# Side-chain swaps in a minibinder against a bacterial retroviral-like aspartic protease

The target is a bacterial retroviral-like aspartic protease, possibly one domain of a larger protein. Its site consists of strands and neighbouring loops, met by helices 2 and 3 of an 80-residue minibinder.

Target sequence: MSIIRIPLRFTGSKGEKIVYALFDSGATYSCLSTETANEIETPVKLYEPLRIATASESHCVVVEEAMRADFYHDDIRLSDEFMVVPGLSEEAIIGINTLQKWRIKLDFEHDKVIVNPKVAEYILKDLKEPRNKGQRKVE

Starting binder: VRFLTDAEADREIARYRRDAANPRYSKILRVGAAGLVERYQDFKRLMRRTGGRRTPATVRAARTLRRLMGDIERRLRAAQ

Predicted starting complex, target first:
């Protein structure tokens, strides 16, 4: 069975770290090990702990913290919430919620993660947009 | 799992630094090699802090390093 684990540059308030991330569409949530998370950011305590099941039935983990991080694939900036998981055997897991959010495709035949740069463009609608001078000129 | 000595870790660091700077490799591979340099440096610090003692934490760190090295080597081989 092909496994996709690739290095990604993660950034947060504490700086940046190259993190080896396992891409796992069988996981609902994206996760970071406690050690990895604390190198990147200060995790935030969840109001209510979350139980996370992995593909392995022998494993049920209670998550008490989460964090937001940016991560980069081939210079494309992505972001999500990451559950901080004590004792995680991976440094990071990229789960289905993140894959769907950014329309990330997995090519297991070639061990590739495919991200379209256009899906990572940020568009902010201006809530108090002034009248555009260009509209008067561009009729 | 066998723990690398400082000298062995230094040789791996030198090798992966060259890989990280090699323009023939894809960016993903170069970033991965740079990440391995960081992990070998982390392991050296852990060995100094623990005196090389075999505990669940140091064994886990050694196993993680070996796994990450294997993943990168597999990708380097596939790029040939």
């Amino acid at each position: 069975m092909s496994i996709i684990r690739i290095p990604l540059r993660f950034t947060g308030s504490k700086g940046e770290k190259i993190v080896y991330a396992l891409f796992d569409s069988g996981a609902t949530y994206s996760c970071l090990s406690t050690e990895t998370a604390n190198e990147i950011e200060t995790p935030v305590k969840l109001y209510e702990p979350l139980r996370i099941a992995t593909a392995s039935e022998s494993h049920c983990v209670v998550v008490e913290e989460a964090m937001r991080a940016d991560f980069y694939h081939d210079d494309i900036r992505l972001s999500d919430e990451f559950m901080v998981v004590p004792g995680l055997s991976e440094e990071a897991i990229i789960g289905i919620n993140t894959l769907q959010k950014w329309r990330i495709k997995l090519d297991f035949e070639h061990d590739k993660v495919i991200v379209n740069p256009k899906v990572a463009e940020y568009i902010l609608k201006d809530l108090k947009e002034p009248r555009n001078k260009g509209q008067r000129k561009v009729e | 799992v066998r723990f690398l000595t400082d000298a062995e870790a230094d040789r791996e660091i030198a090798r992966y630094r060259r890989d990280a700077a090699n323009p023939r490799y894809s960016k993903i591979l170069r970033v991965g090699a740079a990440g391995l340099v960081e992990r070998y440096q982390d392991f050296k610090r852990l060995m100094r802090r623990t005196g090389g003692r075999r505990t669940p934490a140091t064994v886990r760190a050694a196993r993680t390093l070996r796994r990450l090295m294997g993943d990168i080597e597999r990708r380097l081989r596939a790029a040939q």

On the target, P7, I18 and Y20 offer nonpolar surface, while R5, K17, D75, E90, E91 and D111 supply charges. Every structure and effect described here is computed, and none rests on a binding measurement. Each variant is made from the running best and compared with it, and its swaps carry forward only where stated.

## L68R and A78R

Together, L68R and A78R leave predicted binding about the same. On binder helix 3, position 68 trades packing on target Y20 for a salt bridge with E91 and a hydrogen bond to the S89 backbone, while R78 pairs with target D111. Helix 2 rearranges its contacts and loses both backbone hydrogen bonds to Y20, so gains and losses may cancel.

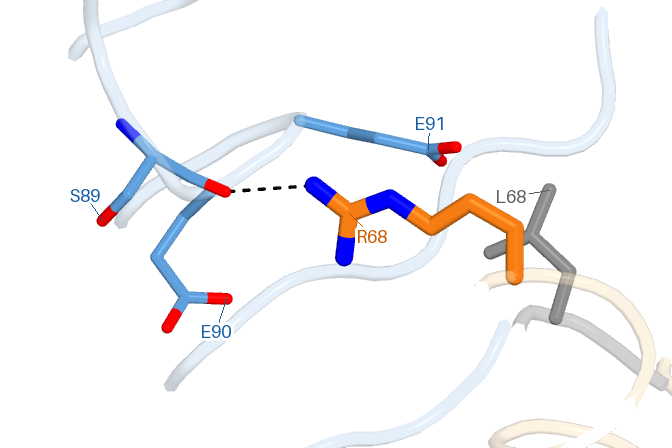
L68R near target S89, E90 and E91, with the old binder overlaid on the new pose, the old side chain gray, the new one orange and target residues blue. Throughout, dashed lines are the polar contacts of just the one model drawn; only those that persist from model to model count as bonds in the text.

## L36K

With L36K, predicted binding is weaker. The backbone of this helix 2 leucine hydrogen-bonds to target Y20. The lysine variant cannot be placed reliably, so its contacts offer no explanation.

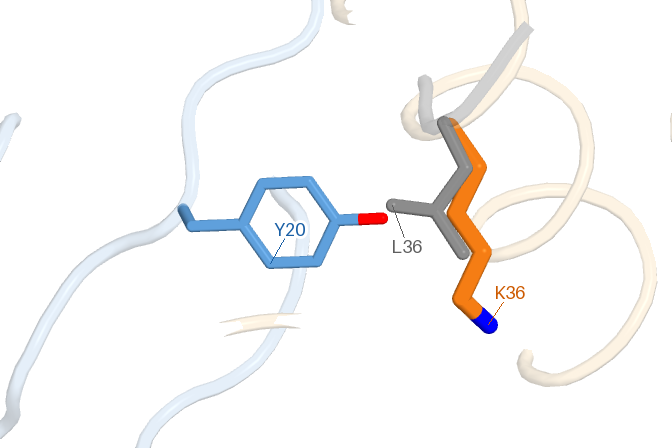
L36K beside target Y20.

## L68F

L68F makes no appreciable difference to predicted binding. The ring keeps leucine's contact with target Y20 and reaches E91, but binder R39 stops packing against Y20, possibly offsetting the gain.

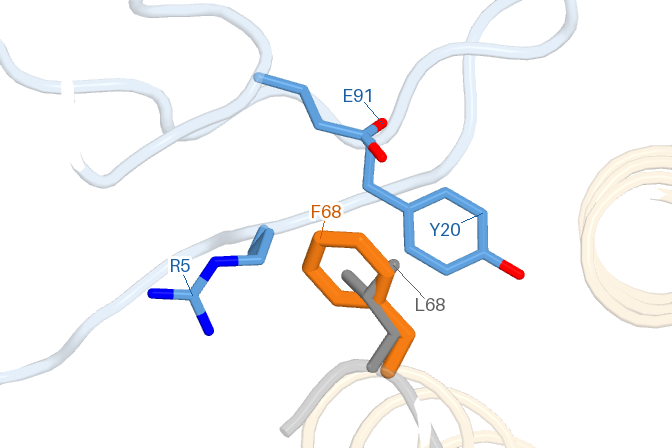
L68F with target R5, Y20 and E91.

## A34G

The A34G variant is expected to bind about as well as the running best. Alanine on helix 2 only grazes target I18, so removing its methyl group apparently costs little.

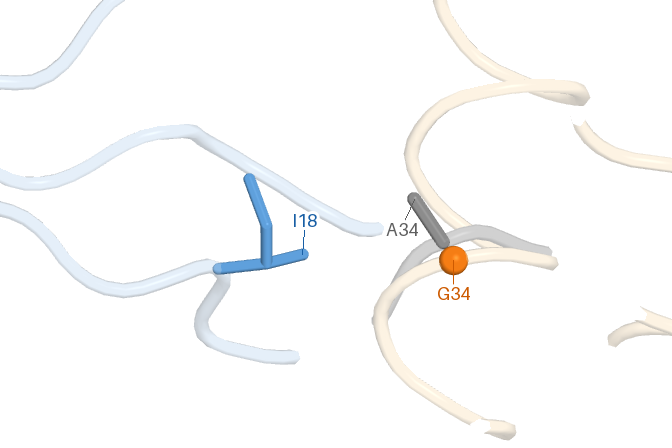
A34G beside target I18.

## I72V

Predicted binding holds steady with I72V. The shorter helix 3 side chain still rests on target Y20, and a new salt bridge between binder R74 and target D111 brings no evident net benefit.

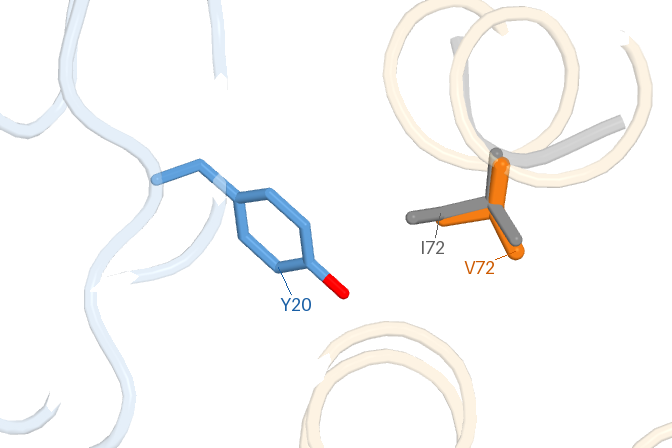
I72V beside target Y20.

## L68Y

L68Y leaves predicted binding essentially unchanged. Tyrosine touches target R5 and E91 as well as Y20, while binder R67 loses its salt bridge to target E90. Position 68 seems to accept several large side chains, each exchanging one contact for others.

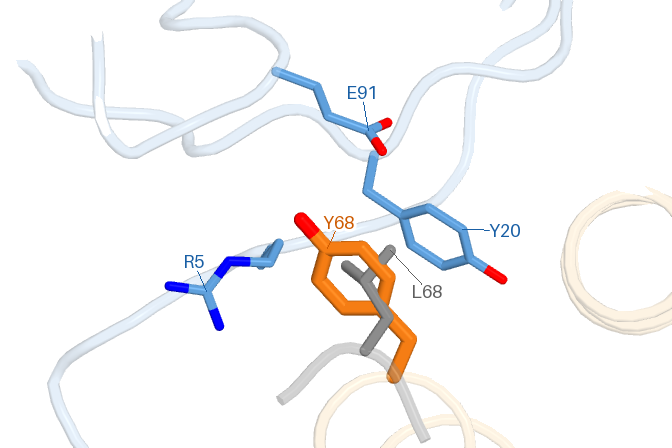
L68Y with target R5, Y20 and E91.

## R39W

R39W is expected to give a weaker binder. Although close to the like charge of target K17, this helix 2 arginine hydrogen-bonds to the I18 backbone, lies against Y20 and pairs with E91. Tryptophan cannot form that salt bridge, a plausible cause, though the variant's placement is too uncertain to show what it does instead.

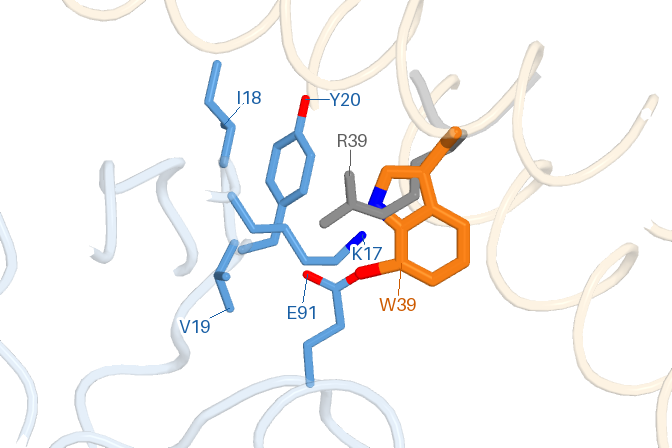
R39W with target K17, I18, V19, Y20 and E91.

## R67T and R75N

Combining R67T and R75N has little effect on predicted binding. On helix 3, R67 packs against target R5, hydrogen-bonds to the S89 backbone and pairs with E90, while R75 bonds to the target's D111 backbone. Both shorter replacements merely brush the target. Relief of repulsion from R5 might compensate, but neither swap is tested alone.

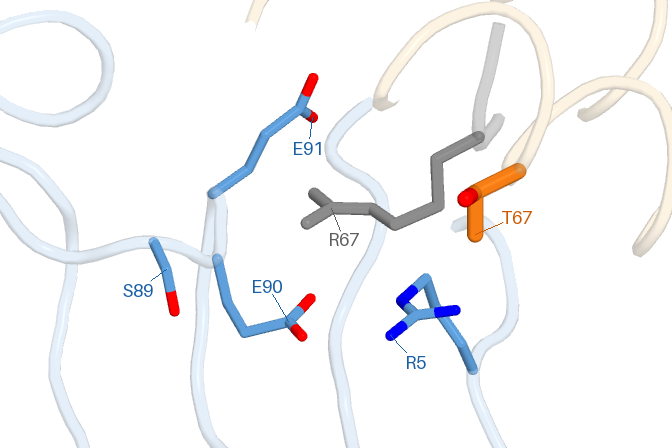
R67T with target R5, S89, E90 and E91.

## T64K

With T64K, predicted binding is stronger. Threonine on helix 3 scarcely reaches target E91, whereas lysine lies along it and forms a salt bridge. Length and positive charge probably suit this acidic loop, outweighing the lost contact between binder I72 and target Y20. This variant becomes the running best.

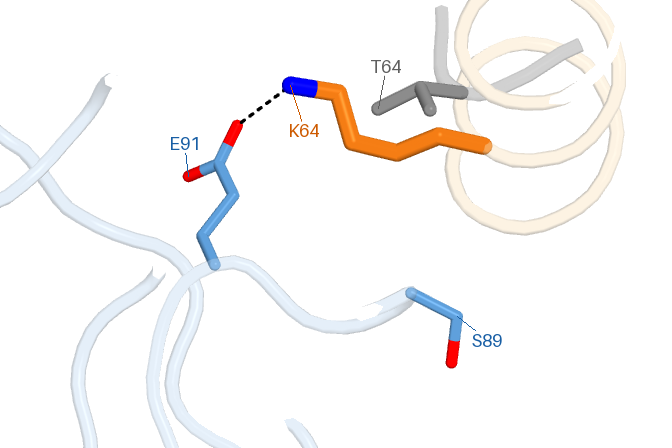
T64K near target S89 and E91.

## D71Y

The D71Y variant is expected to be a weaker binder. Aspartate on helix 3 forms a salt bridge with target R5. Tyrosine instead packs against R5 and I6 and hydrogen-bonds to the R5 backbone, and binder I72 regains target Y20. The charge pair appears to be worth more than these additions.

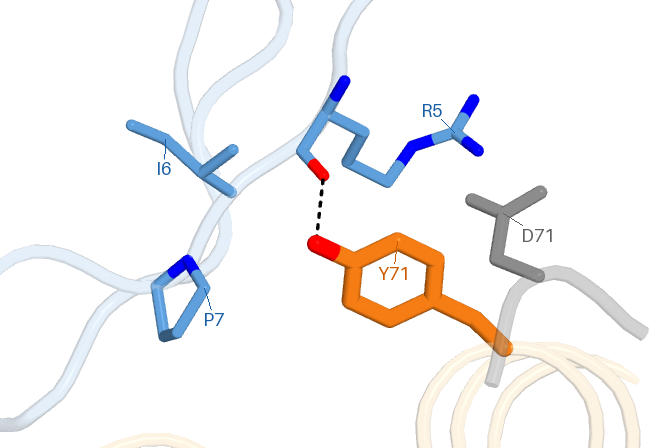
D71Y with target R5, I6 and P7.

## V31L

V31L is expected to make a stronger binder. Both residues sit on helix 2 against target P7 and I18, so the partners alone do not explain the gain. The longer leucine may fill this nonpolar patch more closely. V31L joins T64K in the running best.

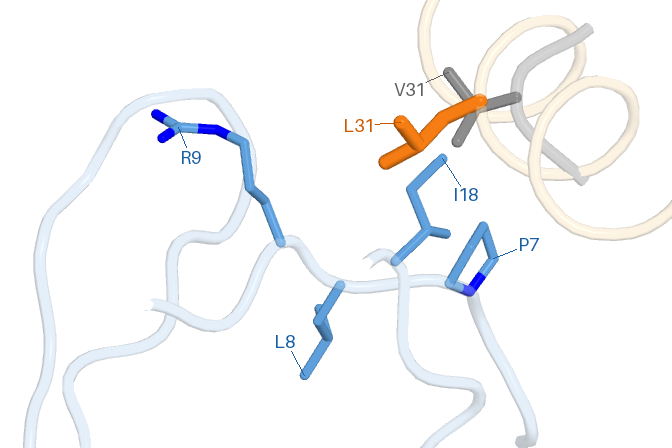
V31L with target P7, L8, R9 and I18.

## R75Q

Predicted binding is weaker after R75Q. In the running best, binder R75 hydrogen-bonds to the backbone of target R5 and forms a salt bridge with D111. Glutamine keeps only the hydrogen bond, which points to the lost charge. The earlier, tolerated variant containing R75N came from a design without this salt bridge, and it also carried a second swap.

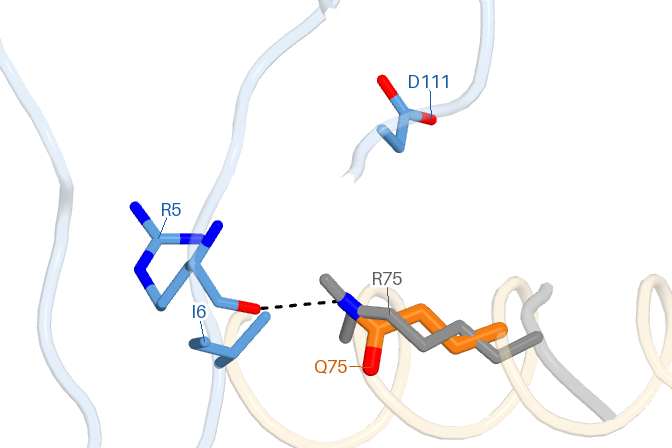
R75Q with target R5, I6 and D111.

## A34L

A34L weakens predicted binding. Leucine packs against target I18, which alanine only skims, so the contacts do not account for the decline. Since glycine is tolerated, the position may simply favor small residues.

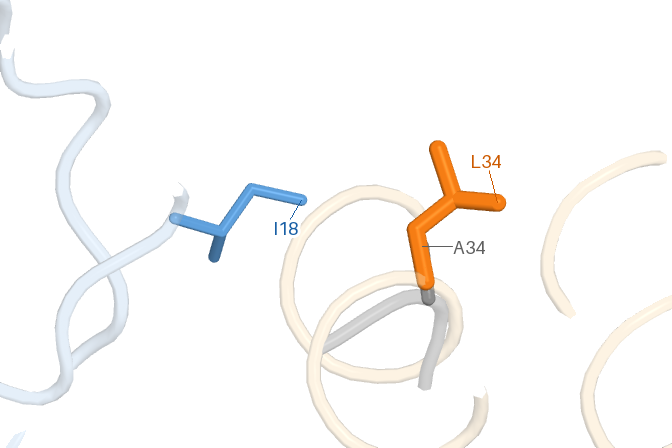
A34L beside target I18.

## I28D and G35A

With I28D and G35A together, the design is expected to be a weaker binder. On helix 2, position 28 gives up packing on target I6 and P7 and brings a negative charge near D74. Binder A35 gains packing on target I18 and Y20, while binder R75 loses its D111 salt bridge. Exchanging nonpolar contact for repulsion is a likely cause, but G35A may contribute.

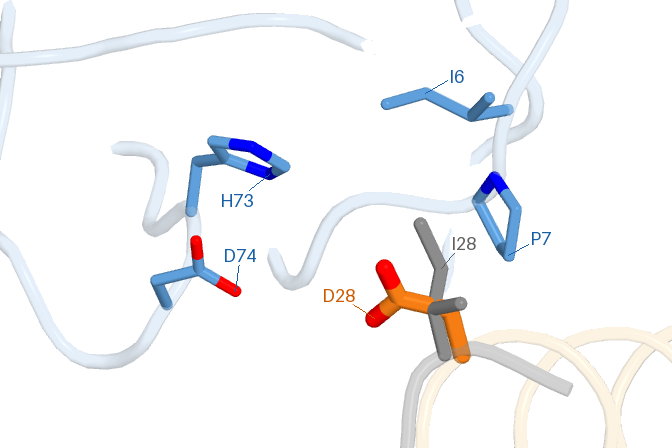
I28D with target I6, P7, H73 and D74.

## G32L

For G32L, predicted binding is weaker. Leucine reaches target P7, but the hydrogen bond from this helix 2 backbone position to Y20 disappears. Binder K64 also loses target E91, bonding to the L88 backbone instead. The added bulk may shift the binder, with new contacts failing to compensate.

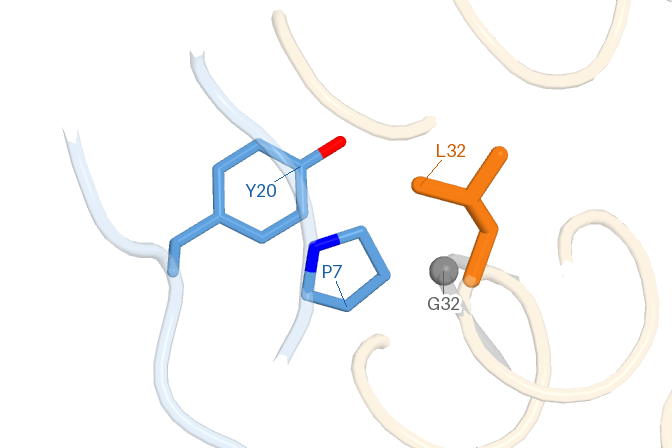
G32L near target P7 and Y20.

## A9S and E38D

Predicted binding is stronger with A9S and E38D, and both are kept. Position 9 on helix 1 has no stable target contact before or after. On helix 2, E38 lightly touches target K17 and I18, and aspartate makes no lasting contact. The contacts do not explain the gain, and neither swap can be credited alone.

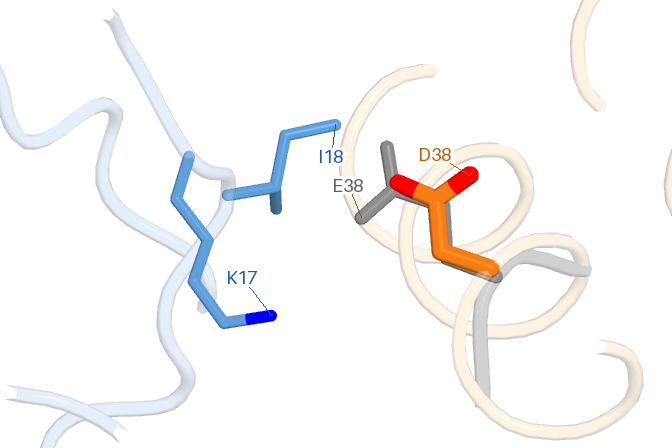
E38D near target K17 and I18.

## The design with A9S, V31L, E38D and T64K

The best design overall carries these four swaps and is expected to be a far stronger binder than the start. Its interface is modelled with confidence, and binder L31 now touches target L8 as well as P7 and I18.

Final binder: VRFLTDAESDREIARYRRDAANPRYSKILRLGAAGLVDRYQDFKRLMRRTGGRRTPATVRAARKLRRLMGDIERRLRAAQ

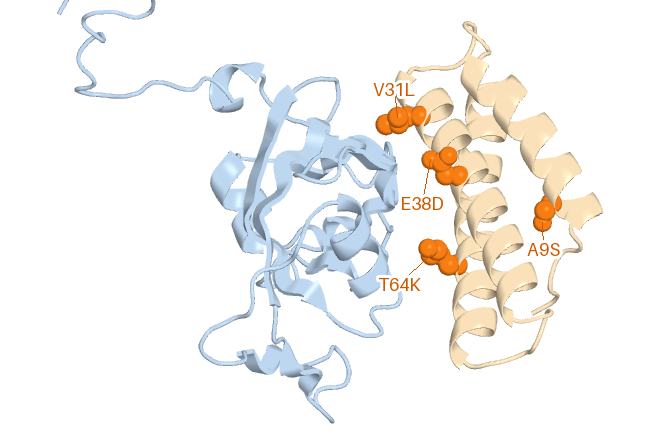
The final complex, with the target pale blue, the binder pale orange and side chains that differ from the start as orange spheres.

## What this target wants from a binder

On binder helix 2, the predictions favor nonpolar side chains over target I6, P7 and I18: leucine at 31 and probably isoleucine at 28. They also favor keeping G32 and L36, whose backbones bond to target Y20, a small residue at 34, and R39 spanning target I18, Y20 and E91.

On helix 3, they favor complementary charges, with binder K64, D71 and R75 facing target E91, R5 and D111 respectively. Positions 68 and 72 tolerate the swaps tried, and binder S9 and D38 are favored as a pair for unclear reasons.

The predictions argue against bulk at 32 or 34, lysine at 36 and probably an acid at 28. They also disfavor trading the salt bridges at 39, 71 or 75 for neutral side chains, even when the replacement touches more of the target.